Student: The target is a SIS domain-containing protein from Erysipelotrichales: MKLEQQINKYYDSLTPNEQYICECILNHKNDCIRLSIDEFAIKYHISTSGLSRFSQKIQLSGYSELRAVLRLNESNQVKNNKSIDQLMDCYNKVIEDIDQKDCTKIFEKMNSANRIIVFGEDFFQGRVAKEMKRIFLPTGKIIYDAYGHDIIQTLKKFIQEDDIIFYISLNGQSPTIIELAQEMRMRGIYMVSITKMQSNMLARLCDDNLYTQSMQIPVNEHLKYDITTPYFILIELFYIKYKMYVNTAHIPNN

The starting design is a 64-residue minibinder: MTDAELYADVERRLRRLIDHGVDFAALLLHYLRQDGGNVNYDAFYEALALLEKDDAEEEEYRRR

The predicted pose of the binder on its target:
């Protein structure tokens, strides 16, 4: 509960002296949090009984609860700012990682492959795959997107040795996608993983790796939101690097 | 069924799935067209069974 809302609700019940105390607290919240009731009263030339009565009129038990409410509000603001900084760091790390990645071999394989398949392990990763397909359309590269654990047994029956496969996963630890990657590795299929930056079995099985980031943001006490933007940052920058590769390297006439 | 009849049946059913927005069917249609006469029809029919079941469930959901 915000202190300002309590003050607004009960303000008409305050005497002029208590209104003065109210303004003093609002202008000096840090001192109110840090100082005892006696110290604050002395510093700002107000009575301790006035401070206590003000706190009670706004439906708090006393000055101690007023300080607790102020301290809680300051802690929440600091926590929220730290989460935004962490989000910005997350985005910057994805950008730095893909910028520094040498993608030349991957691009060579994409140019020589008969089919480019981008497989997402779940619905969201399938949306990333579909966006990658869309982004690459102006290059003339046709990407075949697919997703879901339920099609893996079917997909592996059709994949051919001159295909290239990108796997989009969060953790790279799903038994079904690992089984697919193991079989494709034994068949010599060229594979690229797209996962968050962590040690994972899918990345170890693939010929090359692209890394994104993920973090969770609280929606409420029981629900968290996994951020999605880092995947789209990655595939967009990957596309831009491909365009630079084509423009500065040899453009095939075939 | 002849090979030509099997091919036509698989192609028609994959195209219907593509029209319904089943993207995996587009990949399968590409494989069908490039297989050069040695089509593994059992694999295509297994794939069709899976995809057509999922497609039917999606249509039922939309009707609710």
């Amino acid at each position: 509960m915000k202190l300002e809302q309590q003050i607004n609700k009960y303000y008409d019940s305050l005497t002029p002296n208590e209104q003065y105390i109210c303004e003093c607290i609002l202008n000096h919240k840090n001192d109110c949090i840090r100082l005892s009731i006696d110290e604050f009263a002395i510093k700002y030339h107000i009575s301790t009984s006035g401070l206590s009565r003000f706190s009670q009129k706004i439906q708090l038990s006393g000055y101690s609860e007023l300080r607790a409410v102020l301290r809680l509000n300051e802690s929440n603001q600091v926590k929220n700012n730290k989460s935004i900084d962490q989000l910005m760091d997350c985005y910057n790390k994805v950008i730095e990682d893909i910028d520094q990645k040498d993608c030349t071999k991957i691009f060579e394989k994409m140019n020589s492959a008969n089919r480019i398949i981008v497989f997402g392990e779940d619905f969201f990763q399938g949306r990333v795959a579909k966006e990658m397909k869309r982004i690459f359309l102006p290059t003339g590269k046709i990407i075949y997107d697919a997703y879901g654990h339920d099609i893996i047994q079917t997909l592996k029956k059709f994949i051919q040795e001159d295909d290239i496969i990108f796997y989009i996963s969060l953790n790279g630890q799903s038994p079904t996608i690992i089984e697919l990657a193991q079989e494709m590795r034994m068949r010599g299929i060229y594979m690229v993983s797209i996962t968050k930056m962590q040690s994972n079995m899918l990345a170890r099985l693939c010929d090359d790796n692209l890394y994104t980031q993920s973090m969770q943001i609280p929606v409420n006490e029981h629900l968290k939101y996994d951020i999605t933007t880092p995947y789209f940052i990655l595939i967009e920058l990957f596309y831009i690097k491909y365009k630079m590769y084509v423009n500065t390297a040899h453009i095939p006439n075939n | 069924m002849t090979d030509a009849e099997l091919y036509a049946d698989v192609e028609r059913r994959l195209r219907r799935l593509i029209d319904h927005g089943v993207d995996f069917a587009a990949l399968l249609l590409h494989y069908l067209r490039q297989d050069g006469g040695n089509v593994n029809y059992d694999a295509f029919y297994e794939a069709l069974a899976l995809l057509e079941k999922d497609d039917a469930e999606e249509e039922e959901y939309r009707r609710r």

How does it sit on the target?

Tutor: It has no dependable placement. All structures and binding effects here are computed rather than measured, reflecting how a structure prediction rates the interface. Each candidate is built on and compared with the best design so far, called the reference.

Student: True or false: L to F at position 27, in the binder's second helix and without defined contacts, weakens binding.

Tutor: True, it is predicted to become weaker. Neither design settles into place, so contacts cannot explain why. The start remains the reference.

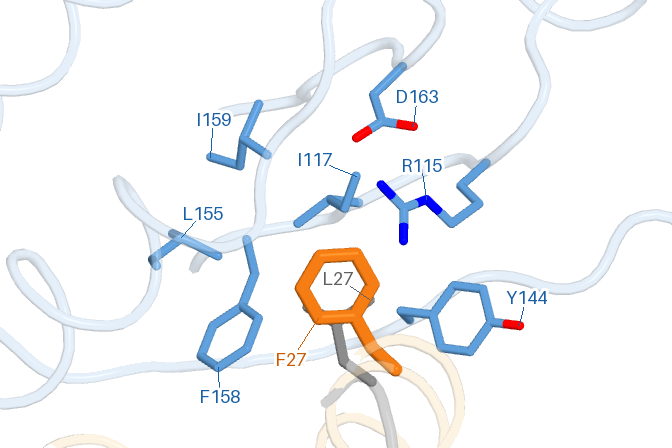
L to F at position 27, old side chain gray and new orange, with target residues including R115, Y144 and F158 in blue. These views use one predicted model apiece and draw its polar contacts as dashes; the description keeps to bonds found in a majority of the models.

Student: Is binding likely to be reinforced by D to S at position 23 with D to R at position 54, in the second and third helices? Neither aspartate has an identifiable partner.

Tutor: Yes, a large gain is predicted, and this becomes the reference. S23 hydrogen-bonds to target D145, while R54 forms a salt bridge with target D150, lies against Y147 and hydrogen-bonds to its backbone. Removing negative charges near target aspartates probably helps, though neither mutation can be credited alone.

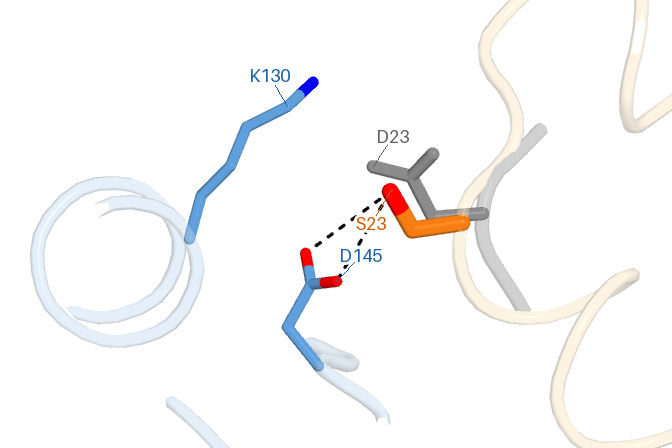
D to S at position 23, with target K130 and D145.

Student: Binder L50, in the third helix, rests against target I151. Does L to M at position 50 improve binding, or is it a liability?

Tutor: Neither; it's predicted to be about neutral, so L50 stays. Methionine also meets I151, apparently doing the same hydrophobic job.

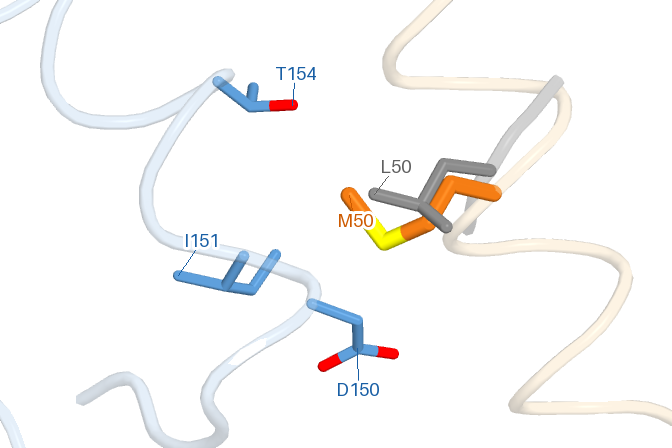
L to M at position 50, with target D150, I151 and T154.

Student: Binder L28 contacts target F158, and L50 contacts I151. Which way does binding move with L to R at position 28 plus L to F at position 50?

Tutor: Sharply downward in the prediction, with no reliable placement left. Charge beside F158 or extra bulk against I151 could be responsible.

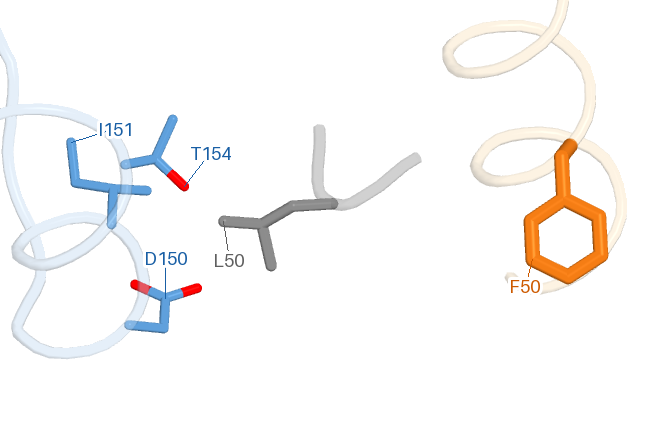
L to F at position 50, overlaid on the reference's pose, with target D150, I151 and T154.

Student: Binder F24 nestles among target A146, I151, T154 and L155. True or false: F to N at position 24, with L to K at position 28 beside target F158, weakens binding.

Tutor: True, it is predicted to be far weaker, and the binder's position becomes uncertain. Both mutations bring polar groups to a largely hydrophobic surface, where shedding their water is probably costly.

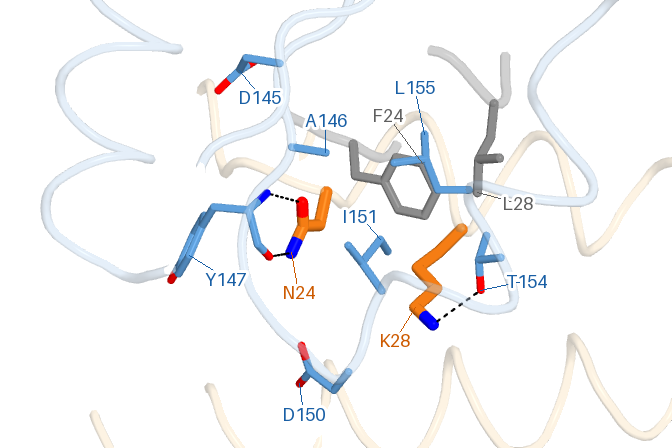
F to N at position 24 and L to K at position 28, with target residues including A146, I151 and L155.

Student: Binder S23 hydrogen-bonds to target D145. Is the interaction likely to be reinforced by S to V at position 23?

Tutor: No, it is expected to be badly undermined, with no convincing docking. Valine, like the original aspartate, lacks a side-chain hydrogen-bond donor for D145, suggesting that serine's hydroxyl matters.

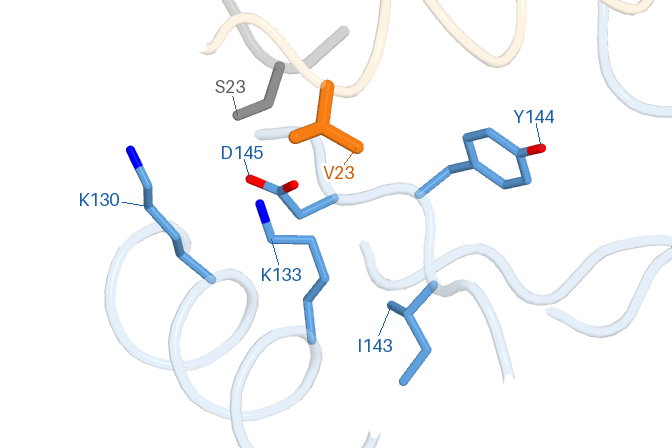
S to V at position 23, with target residues including K133, Y144 and D145.

Student: Binder E58, in the third helix, hydrogen-bonds to target Y147. Is E to I at position 58 an improvement or a liability?

Tutor: Neither; predicted binding hardly changes, and E58 stays. Isoleucine only grazes Y147, so that hydrogen bond seems dispensable.

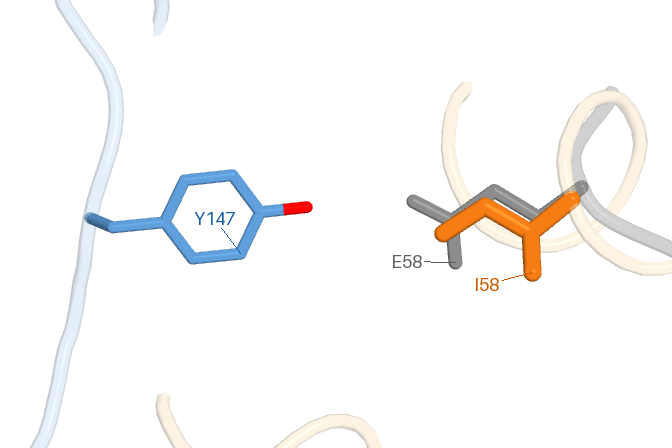
E to I at position 58, with target Y147.

Student: Binder D35, in the second helix, has no lasting target contact. For D to K at position 35, what is the direction of any change?

Tutor: Upward: predicted binding improves, making this the reference. K35 merely brushes target Q160. Elsewhere, binder S23 gains a hydrogen bond to the target's D145 backbone and L27 settles against R115. Binder H30 loses its hydrogen bond to target Y144, and binder Y31 its contacts with R115 and D163. These exchanges don't clearly explain the gain.

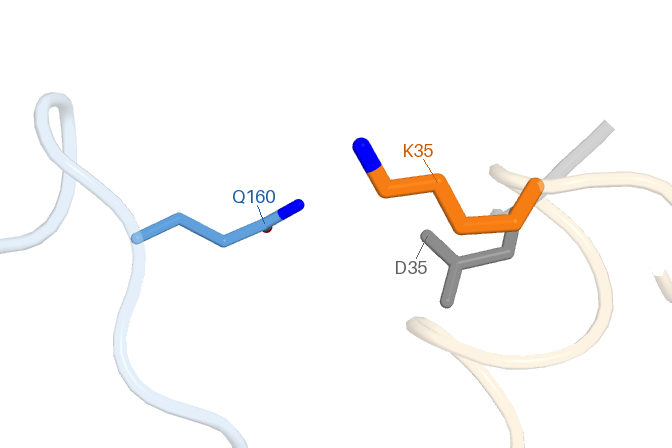
D to K at position 35, with target Q160.

Student: Binder L27 now touches target R115, I117 and Y144, its backbone hydrogen-bonding to R115. True or false: L to F at position 27 weakens this reference.

Tutor: False, it is predicted to bind more strongly and becomes the reference. F27 keeps those contacts and reaches target F158 and I159, while binder F24 adds target I117 and binder L50 adds D150. The ring probably fills hydrophobic space that leucine leaves open. This mutation sets the starting design back, so its benefit seems to need an already seated helix.

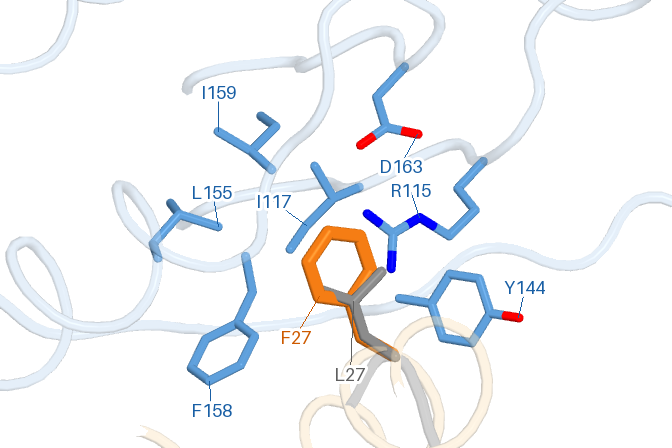
L to F at position 27, with target residues including I117, Y144, F158 and I159.

Student: Binder F24 lies against target I117, A146, I151, T154 and L155, and binder E46 forms a salt bridge with K157. Is F to L at position 24 with E to I at position 46 likely to reinforce binding?

Tutor: No, predicted binding is greatly undermined. L24 reaches only A146 and I151, and I46 skims target T154, with the salt bridge gone. Hydrogen bonds from binder G21 to target K130 and from R54 to the Y147 side chain also disappear. A poorly filled hydrophobic patch and the missing charge pair may both contribute.

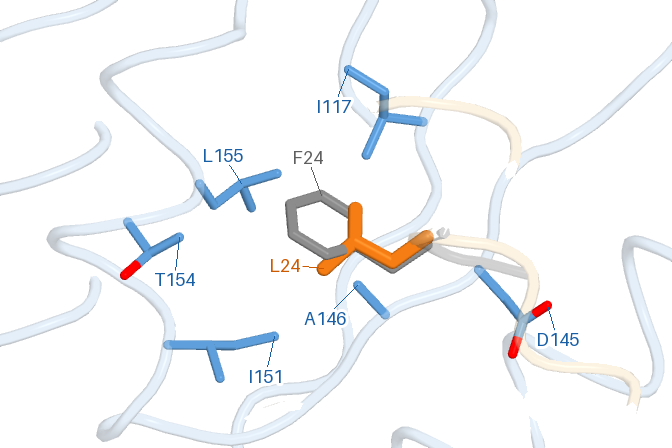
F to L at position 24, with target residues including I117, A146 and I151.

Student: Binder Q34 hydrogen-bonds to target Q160, and R54 engages Y147 and D150. Does Q to F at position 34 with R to M at position 54 help, or is it a liability?

Tutor: It's a major predicted liability. F34 finds no consistent partner, and M54 simply leans on Y147. Nonpolar side chains cannot replace the hydrogen bonds and salt bridge, which probably explains the decline.

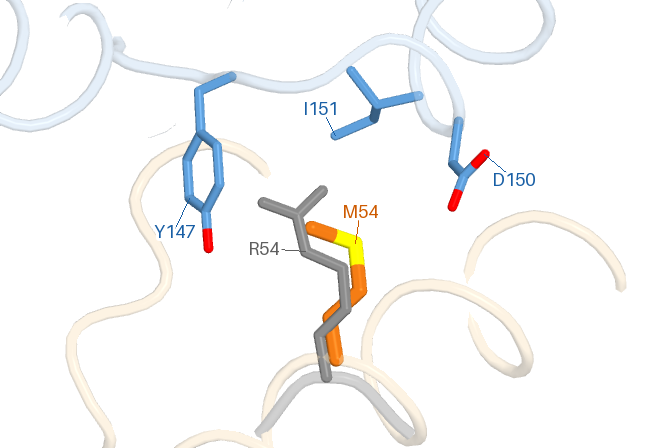
R to M at position 54, with target Y147, D150 and I151.

Student: Binder A26 touches target Y144, and L50 touches D150 and I151. Which direction does binding take with A to F at position 26 plus L to H at position 50?

Tutor: Downward: modelled binding deteriorates greatly. F26 still meets Y144, while H50 hydrogen-bonds to D150 but leaves I151. Binder G21 loses its bond to target K130, and S23 its packing against K133 and D145. The larger ring may displace the second helix, or histidine may suit I151 poorly.

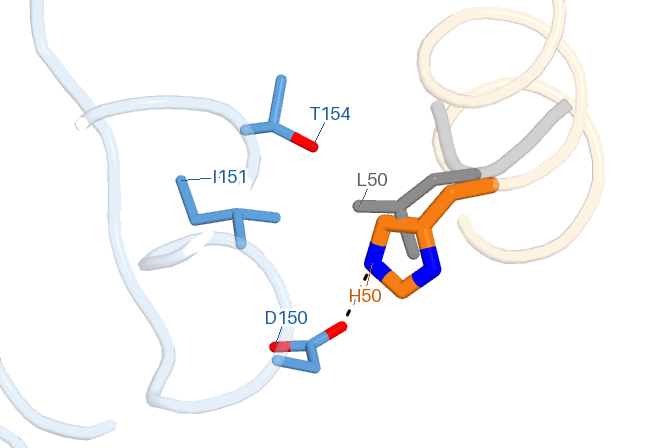
L to H at position 50, with target D150, I151 and T154.

Student: True or false: binding weakens with L to I at position 50 and R to D at position 54, where the reference contacts target Y147, D150 and I151.

Tutor: True, this candidate is predicted to be much weaker. I50 keeps leucine's partners, but D54 gives up arginine's contacts and puts negative charge near D150. Binder A47 gains packing against target T154, while F24 loses I117. Repulsion is a plausible cause, although the mutations aren't separated.

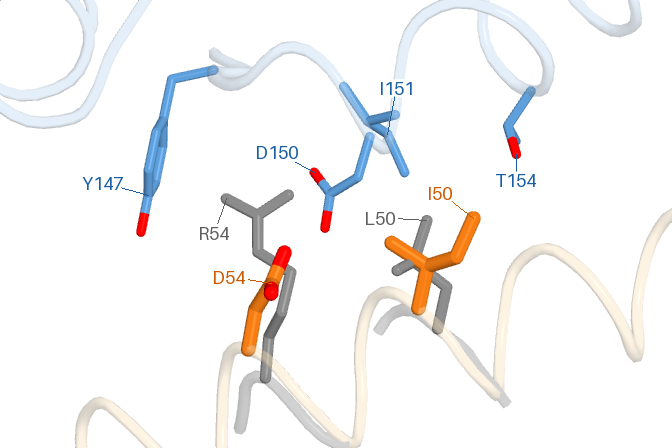
L to I at position 50 and R to D at position 54, with target Y147, D150, I151 and T154.

Student: Binder K35 lightly touches target Q160, as A47 does T154 and F158. Is the interaction likely to be reinforced by K to Y at position 35 with A to L at position 47?

Tutor: No, a large loss is predicted. Y35 hydrogen-bonds to Q160, and L47 presses against target I151, T154 and F158. However, binder F24 loses I151 and its backbone hydrogen bond with D145, and S23 loses packing against D145. The added bulk may win contacts by unseating more valuable ones.

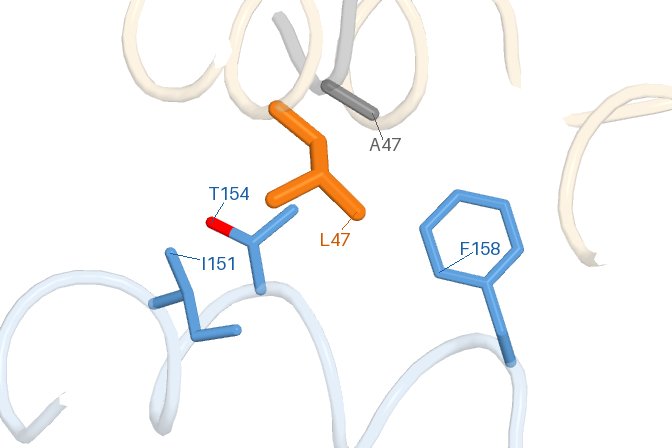
A to L at position 47, with target I151, T154 and F158.

Student: Binder A43 just reaches target K157 and F158, and E46 pairs with K157. Does A to M at position 43 with E to F at position 46 improve binding, or is it a liability?

Tutor: It's predicted to be a severe liability. M43 lies against K157, but F46 makes only glancing contact with target T154. The new packing probably cannot repay the lost salt bridge.

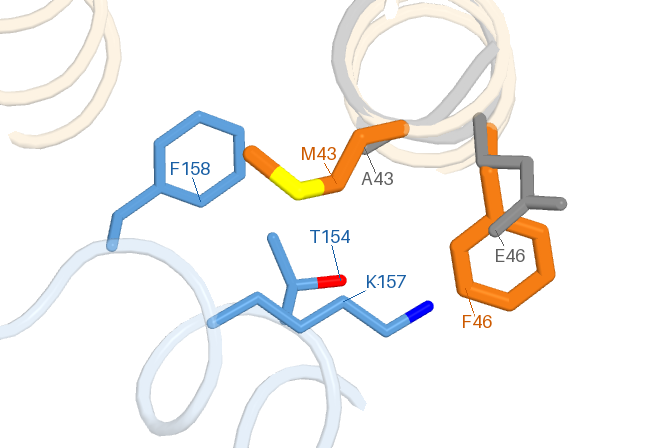
A to M at position 43 and E to F at position 46, with target T154, K157 and F158.

Student: Which candidate is best overall?

Tutor: The one carrying S23, F27, K35 and R54, with a confident modelled interface and far better predicted binding than the start: MTDAELYADVERRLRRLIDHGVSFAAFLLHYLRQKGGNVNYDAFYEALALLEKRDAEEEEYRRR

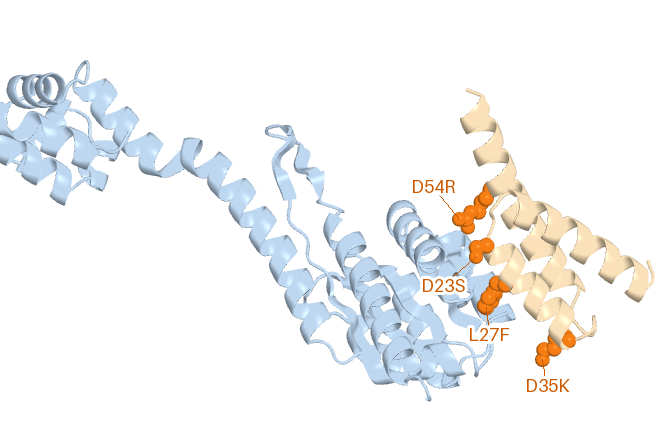
The whole final complex, target pale blue and binder pale orange, with side chains that differ from the start as orange spheres.

Student: What does this target want from a binder?

Tutor: The predictions favor a hydrophobic center supplied by the second and third helices. Aromatic F24 and F27, with L28, cover the target surface around I117, I151, L155 and F158, while leucine or methionine at binder position 50 meets I151.

Around that center, they favor matched polar partners: binder S23 for target D145, R54 for Y147 and D150, and lysine over aspartate at position 35. Binder E46 and Q34 appear to suit target K157 and Q160, though the evidence for them, as for positions 24, 28 and 54, comes from paired mutations.

The predictions argue against acidic side chains facing D145 or D150, polar replacements in the hydrophobic center and, more tentatively, bulk in place of the binder's alanines at positions 26, 43 and 47.